# Shaping an antibody interface against CutA

The starting design was an antibody Fv set against the periplasmic divalent cation tolerance protein CutA from Granulibacter bethesdensis. Its heavy chain lay over loops and strands of the target, while its light chain rested mainly on helices. All structures and effects on binding described here were computed predictions, not measurements.

Target: MTEEKPVVVYATCADEEEARRIGRALIEACLAACVNMRPHTAIYRWNGQIEEGAEFGLLIKTTASQQEAAMALIRQMHSYELPGILCLHVAGGDPAYLQWICDNAGGQR

Starting design: VH: QVQLQESGPGLVKPSQTLSLTCTVSAYSITSRYGWNWIRQHPGKGLEWIGYIKYDGSTNYNPSLKSRVTISRDTSKNQFSLKLSSVTAADTAVYYCARGGKSRGFASWGQGTTLTVSS VL: DIQMTQSPSSLSASVGDRVTITCRASQNIYSMLAWYQQKPGKVPKPLIYSASSLESGVPSRFSGSGSGTDFTLTISSLQPEDVATYFCHQGFGNTRTFGAGTKLELK

Modelled complex:
Amino acid sequence: MTEEKPVVVYATCADEEEARRIGRALIEACLAACVNMRPHTAIYRWNGQIEEGAEFGLLIKTTASQQEAAMALIRQMHSYELPGILCLHVAGGDPAYLQWICDNAGGQR
Amino acid sequence: QVQLQESGPGLVKPSQTLSLTCTVSAYSITSRYGWNWIRQHPGKGLEWIGYIKYDGSTNYNPSLKSRVTISRDTSKNQFSLKLSSVTAADTAVYYCARGGKSRGFASWGQGTTLTVSS
Amino acid sequence: DIQMTQSPSSLSASVGDRVTITCRASQNIYSMLAWYQQKPGKVPKPLIYSASSLESGVPSRFSGSGSGTDFTLTISSLQPEDVATYFCHQGFGNTRTFGAGTKLELK
């Protein structure tokens, strides 16, 4: 297939340092065009208890062909044995920006 | 802070199964971290044995995999190591440890010495 | 299966010396490397996680560097209490691997 589809992989990290190291690794491995890092507070139930804490989110702009490798790298570098990792479809966007994602994920041709 | 304590028999005869238990306090073994067994032979380095995760699944050191079982009792907040068909080469200090950042080991038990002797 | 080659196996240095210990992974482990200090009869003590981040309470004379396959632990000015065996450890894949250790002694 000559067409690439942009996707966003969303991952949550324990802290800023973890988010930065994973984000850098994804860019260096050519598995993402861009990674946005954002602090957030998570509220969730774990083993019957409601927990709350500061985390960092990663919005990882990549392609459908790279998404599995990107998620695999996140799993391998993550401190949690069950990290929050989601793949989100991109319903649309600015054509030039979508093309930029596709050109810059997966390395040089 | 999480505390880990190893317990076991101290002495095991060759060809038997060694069995160790790690009791964890101040933290649940069903958390998002892995729960590990590590050993150190006399005068030698550290050897990772394996871990058990929040869902009960395990990964083992390939060199020991055929002889290792790690299990847990979540009601007692404990996880255990069984190593079958032991020989003198299995004499070591055995540690339990919680996994953490970079999947290293930030929290360790005090270690328990296990001797394989007839 | 990821192998960790640690060097040197032993070294002697004087108080105040800069000490460097290296560790090489058989494949890319990104930053998934930790360093431990172990004194005789004691449990290993975490020093460094994620290749370069100091554990809480570790003196600032300790530092870690590297990524990928080549990693270094540095003690900028050796103190008598730093006499110990040092281990690196990789946590990247589904397995965990320690280096063989470096025994550090005073001259």

Numbering runs sequentially along each chain, without an antibody scheme. Binder residues are marked heavy or light, and unmarked residues belong to the target. Each trial was compared with the template, the best design up to that point.

## The first loop of each chain

Trial 1 combined heavy T30Y and light S31D. The threonine had hydrogen-bonded to W46 and N47, while the serine only grazed R21 and M77. The variant's predicted engagement with the target intensified, and it became the template. The tyrosine packed against W46 and N47, and the aspartate formed a salt bridge with R21. Either the broader surface or the charge pairing could have helped.

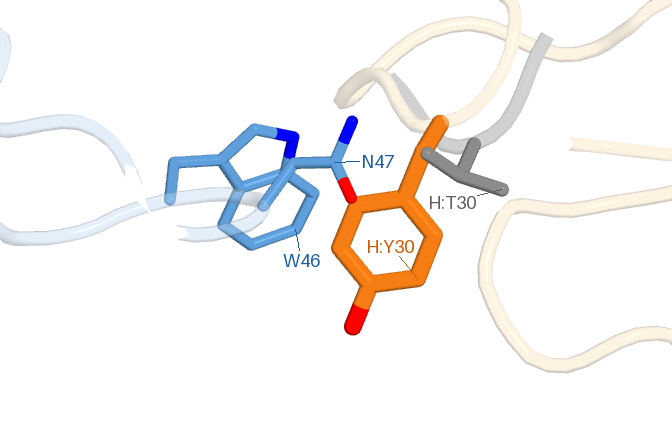
Heavy T30Y beside W46 and N47, with the old side chain gray, the new one orange and target residues blue. The close-ups each come from a single predicted structure, whose polar contacts are dashed; some don't hold up in repeat predictions, and the text doesn't count them.

## Around W46 and the H78–E81 loop

Trial 2 made heavy Y30A, Y33W and R103L. Heavy Y30 had rested on W46 and N47, and heavy Y33 on S79 and Y80. Heavy R103 had paired with E81 and hydrogen-bonded to the backbone of R75, H78 and Y80. For predicted binding, the set was very harmful. No reliable pose emerged. Leucine cannot make those side-chain bonds, although the other edits may have shared the blame.

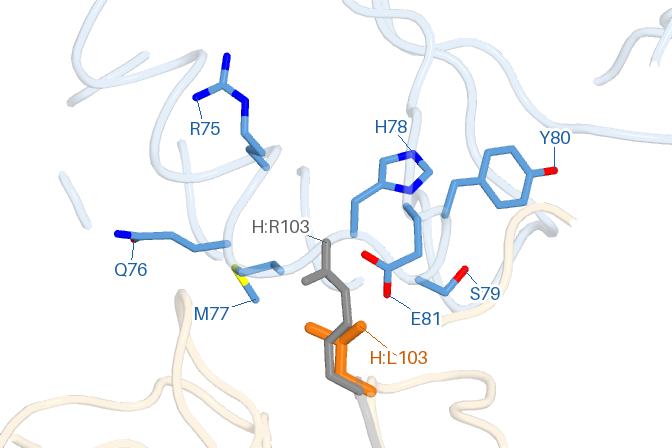
Heavy R103L beside target residues R75 through E81.

Trial 3 replaced three packing rings through heavy Y30S, heavy Y33R and light F92Y, the last of which had touched L73 and Q76. Predicted binding deteriorated. The serine offered only backbone bonds, the arginine scarcely reached S79 and E81, and the tyrosine left L73. Lost packing was the likely common cause.

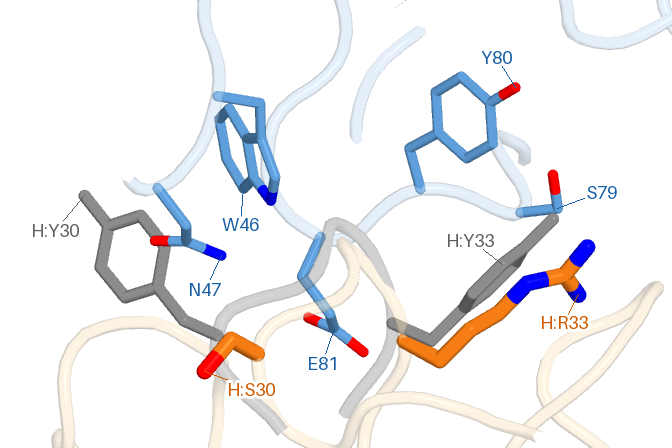
Heavy Y30S and Y33R near W46, N47, S79, Y80 and E81.

Trial 4 introduced heavy Y30R, heavy S31T and light Y49F. Heavy Y30 had covered W46 and N47, heavy S31 had brushed W46, and light Y49 had hydrogen-bonded to E17. Predicted affinity fell. The arginine bonded to N47 but no longer packed on W46, the threonine stayed peripheral, and the phenylalanine lost the E17 bond. The result again suggested that W46 suited an aromatic partner.

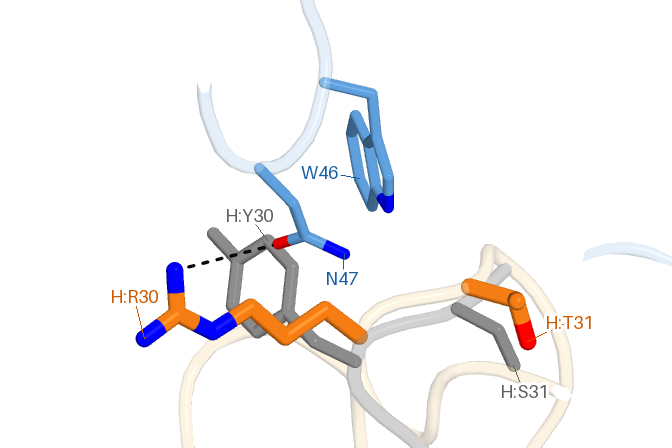
Heavy Y30R and S31T beside W46 and N47.

Trial 5 paired heavy G100W, at a glycine just touching S79, with heavy R103K, at the arginine holding the target backbone and E81. The pair appeared to impair modelled binding. The tryptophan packed on S79 and Y80, but the lysine turned to D15, and heavy Y33 and Y51 lost contacts. The added bulk may have displaced an arrangement that already fitted.

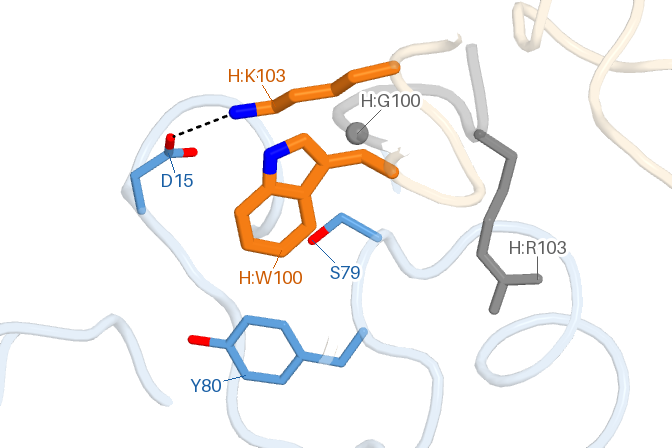
Heavy R103K and G100W near D15, S79 and Y80, with the old binder laid onto the new pose.

Trial 6 made heavy R32V and light G91I. The arginine had hydrogen-bonded to Y44 and Y80, packed on W46 and Y80, paired with E55 and met E81 backbone to backbone. The glycine had grazed Q76. The complex was predicted to form far less readily, and its pose was uncertain. Valine lacks the reach and charge for that network, and isoleucine may have added crowding.

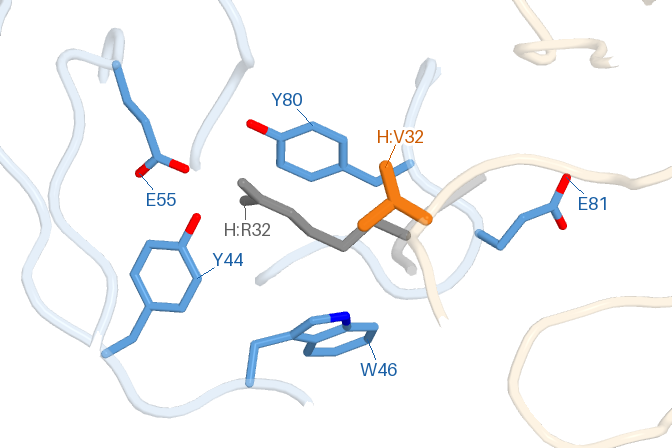
Heavy R32V among Y44, W46, E55, Y80 and E81.

Trial 7 tried heavy R103H and light G91A, altering the same backbone-binding arginine and the glycine near Q76. Predicted engagement remained steady, and the template was unchanged. The histidine hydrogen-bonded to E81 and the H78 backbone, while the alanine remained marginal. Hydrogen bonding thus seemed able to stand in for a full charge at heavy 103.

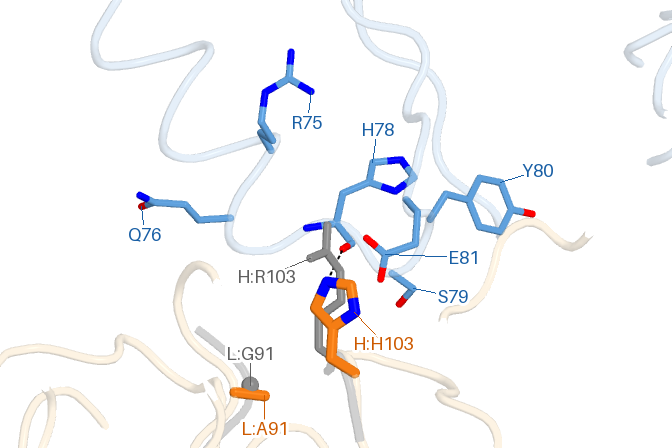
Heavy R103H and light G91A near R75, Q76 and H78 through E81.

Trial 8 combined heavy R32K, light Y30D and light S50E. The arginine had held the network around E55, the tyrosine had covered A25, L73 and M77, and the serine had bonded to R21. The combination was very harmful to predicted binding. Without a dependable pose, the cause stayed open. Lysine keeps the charge but lacks arginine's flat, multiply bonding tip, and aspartate is a poor match for a nonpolar patch.

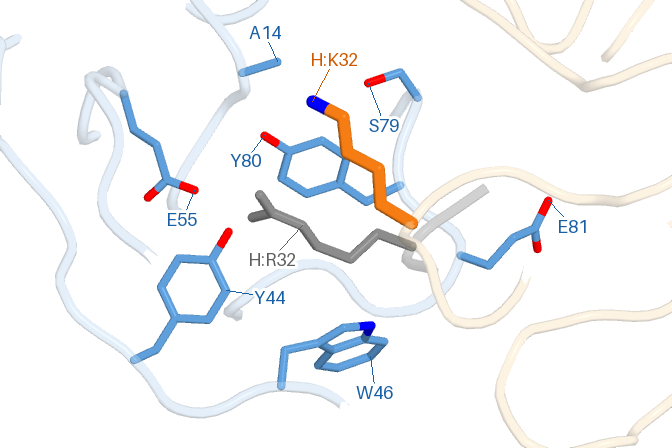
Heavy R32K near Y44, W46, E55, Y80 and E81, with the variant laid onto the earlier pose.

## E81 and the heavy-chain periphery

Trial 9 made heavy Y51K, heavy G104R and light Y49H. The two tyrosines had hydrogen-bonded to E81 and E17 respectively, and the glycine had no stable contact. Predicted binding improved, and all three edits entered the template. The lysine formed a salt bridge with E81, the most plausible gain, while the arginine found no steady partner. The histidine hardly met E17, suggesting that the bond also lost in trial 4 was dispensable.

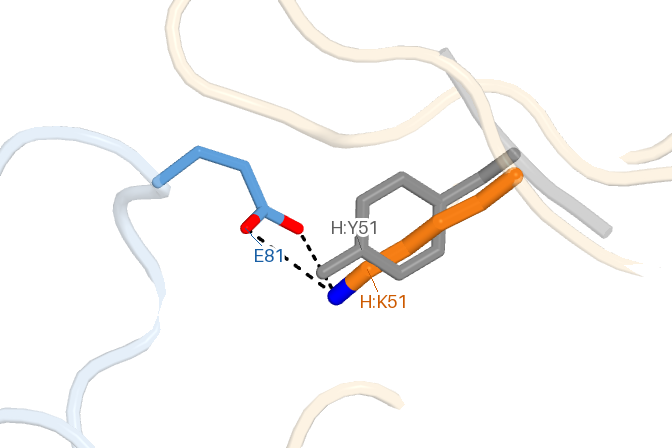
Heavy Y51K beside E81.

Trial 10 introduced heavy Y54V and R103Q. The tyrosine had packed on W46, E81 and L82, and the arginine still held E81 and the nearby backbone. Predicted affinity rose, and both edits were kept. Valine retained W46 and L82, while glutamine bonded to the backbone of H78 and S79. With heavy K51 now pairing with E81, a neutral donor may have sufficed. Glutamine, histidine and arginine all reached the H78 backbone, which lysine had not.

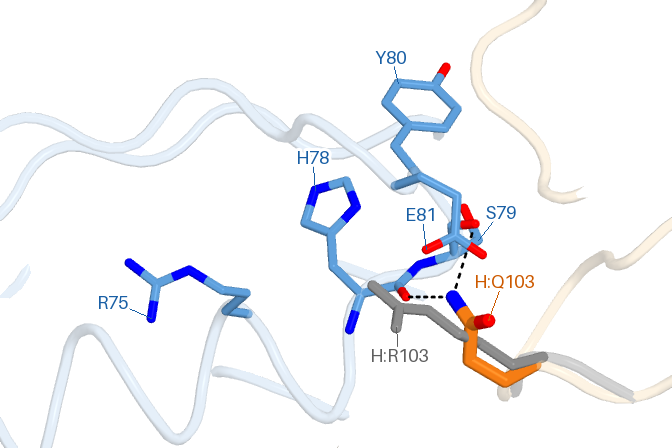
Heavy R103Q beside R75 and H78 through E81.

Trial 11 made heavy S28T, at the edge of N47, and light L33V, which had no lasting target contact. The pair appeared to leave modelled binding unaffected and was not kept. Neither new residue gained a contact, as might be expected of conservative changes at the margins.

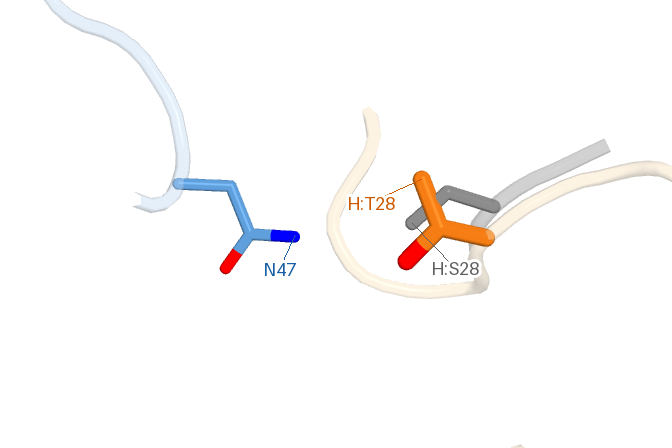
Heavy S28T near N47.

## R21, Q76 and their neighbors

Trial 12 combined heavy Y33R and light D31N. The tyrosine had packed on S79 and Y80, and the aspartate had paired with R21. The complex was predicted to form less readily. The arginine hydrogen-bonded to S79, and the asparagine merely lay against R21. Contacts gained elsewhere apparently did not repay the lost ring packing and salt bridge.

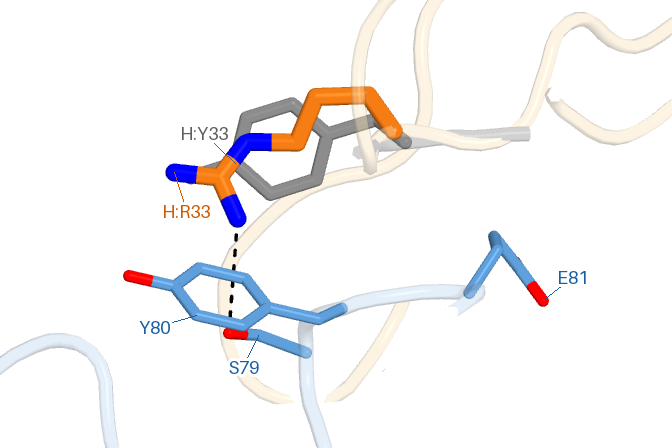
Heavy Y33R near S79, Y80 and E81.

Trial 13 made heavy T58A, heavy S102G and light M32R. The threonine had no regular partner, the serine had bonded to R21, and the methionine had packed on M77. Predicted engagement intensified, and this variant became the template. The arginine kept that packing, bonded to the M77 backbone and formed a salt bridge with E18. The glycine's backbone bonded to S79, and the alanine stayed clear. These gains probably outweighed the arginine's closeness to the like-charged R21.

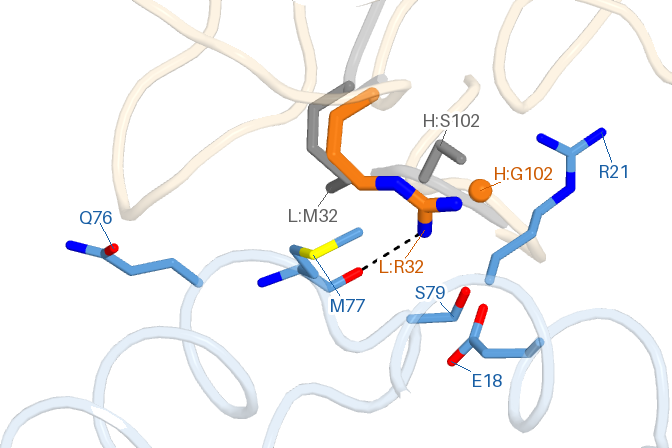
Light M32R and heavy S102G near E18, R21, Q76, M77 and S79.

Trial 14 introduced heavy K101A, light Y30K and light G93A. The lysine had bridged D15 and E17, the tyrosine had covered A25, L73 and M77, and the glycine had shared a backbone hydrogen bond with Q76. For predicted binding, the set was severely harmful. No trustworthy pose remained. Removing salt bridges and putting a charge on the nonpolar patch were both plausible causes.

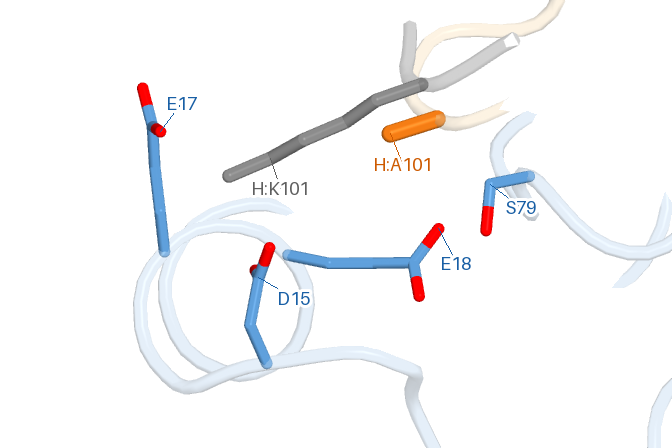
Heavy K101A near D15, E17, E18 and S79.

Trial 15 paired heavy G34S, at a glycine skimming E81, with light G93P, at the glycine bonded to Q76. Predicted binding deteriorated. The serine packed on E81 and the proline on Q76, but the backbone bond disappeared. Proline has no amide hydrogen and restricts loop shape, either of which could explain that loss.

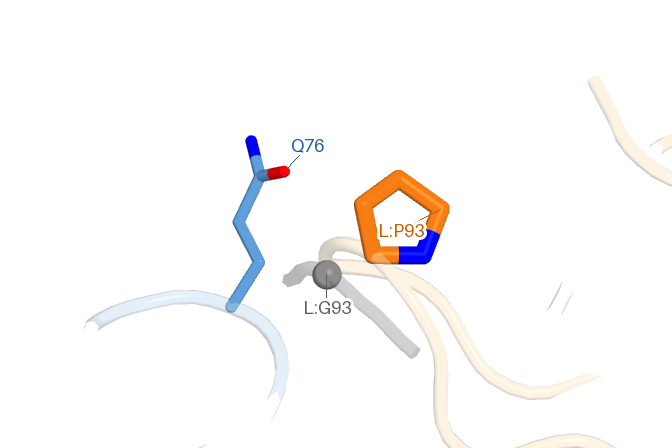
Light G93P beside Q76.

Trial 16 made light D31K and G93F, changing the partners of R21 and Q76. Predicted affinity fell sharply, and the binder could not be placed with confidence. Lysine would be expected to repel R21, while phenylalanine may have crowded a turn suited to glycine.

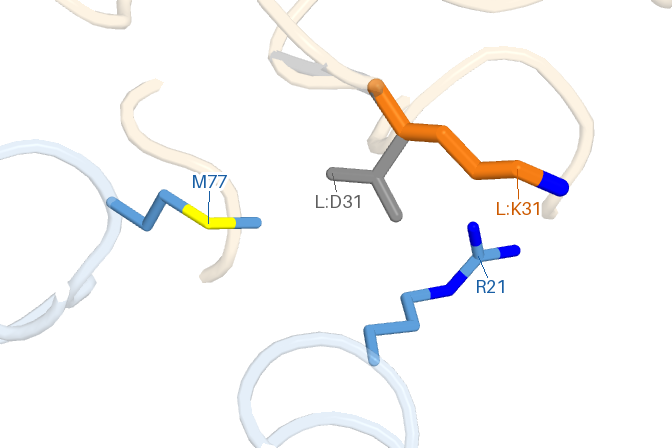
Light D31K near R21 and M77, with the variant laid onto the earlier pose.

## What the target wants from a binder

The best design came from trial 13 and also carried the edits of trials 1, 9 and 10. It had a confidently modelled interface and far better predicted binding than the start.

Final design: VH: QVQLQESGPGLVKPSQTLSLTCTVSAYSIYSRYGWNWIRQHPGKGLEWIGKIKVDGSANYNPSLKSRVTISRDTSKNQFSLKLSSVTAADTAVYYCARGGKGQRFASWGQGTTLTVSS VL: DIQMTQSPSSLSASVGDRVTITCRASQNIYDRLAWYQQKPGKVPKPLIHSASSLESGVPSRFSGSGSGTDFTLTISSLQPEDVATYFCHQGFGNTRTFGAGTKLELK

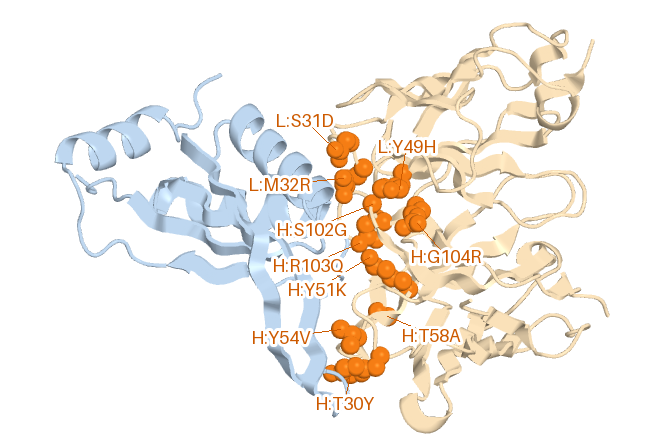
The final complex, with the target pale blue, the binder pale orange and side chains that differ from the start as orange spheres.

Because edits always came in groups, preferences at single positions remained inferences. The predictions favored arginine at heavy 32, reaching among Y44, W46 and Y80 to E55. They favored tyrosines at heavy 30 against W46, heavy 33 against Y80 and light 30 over A25, L73 and M77, with light F92 alongside. Valine sufficed at heavy 54.

The favored charges complemented the target: heavy K51 for E81, heavy K101 for D15 and E17, light R32 for E18 and light D31 for R21. The exposed backbone at H78 and S79 suited a hydrogen-bond donor such as glutamine at heavy 103, with glycine at heavy 102. Glycine at light 93 was favored beside Q76.

The predictions argued against replacing heavy R32, putting charges on the nonpolar patch, facing R21 with lysine at light 31, and adding bulky or rigid residues at heavy 100 or light 91 and 93.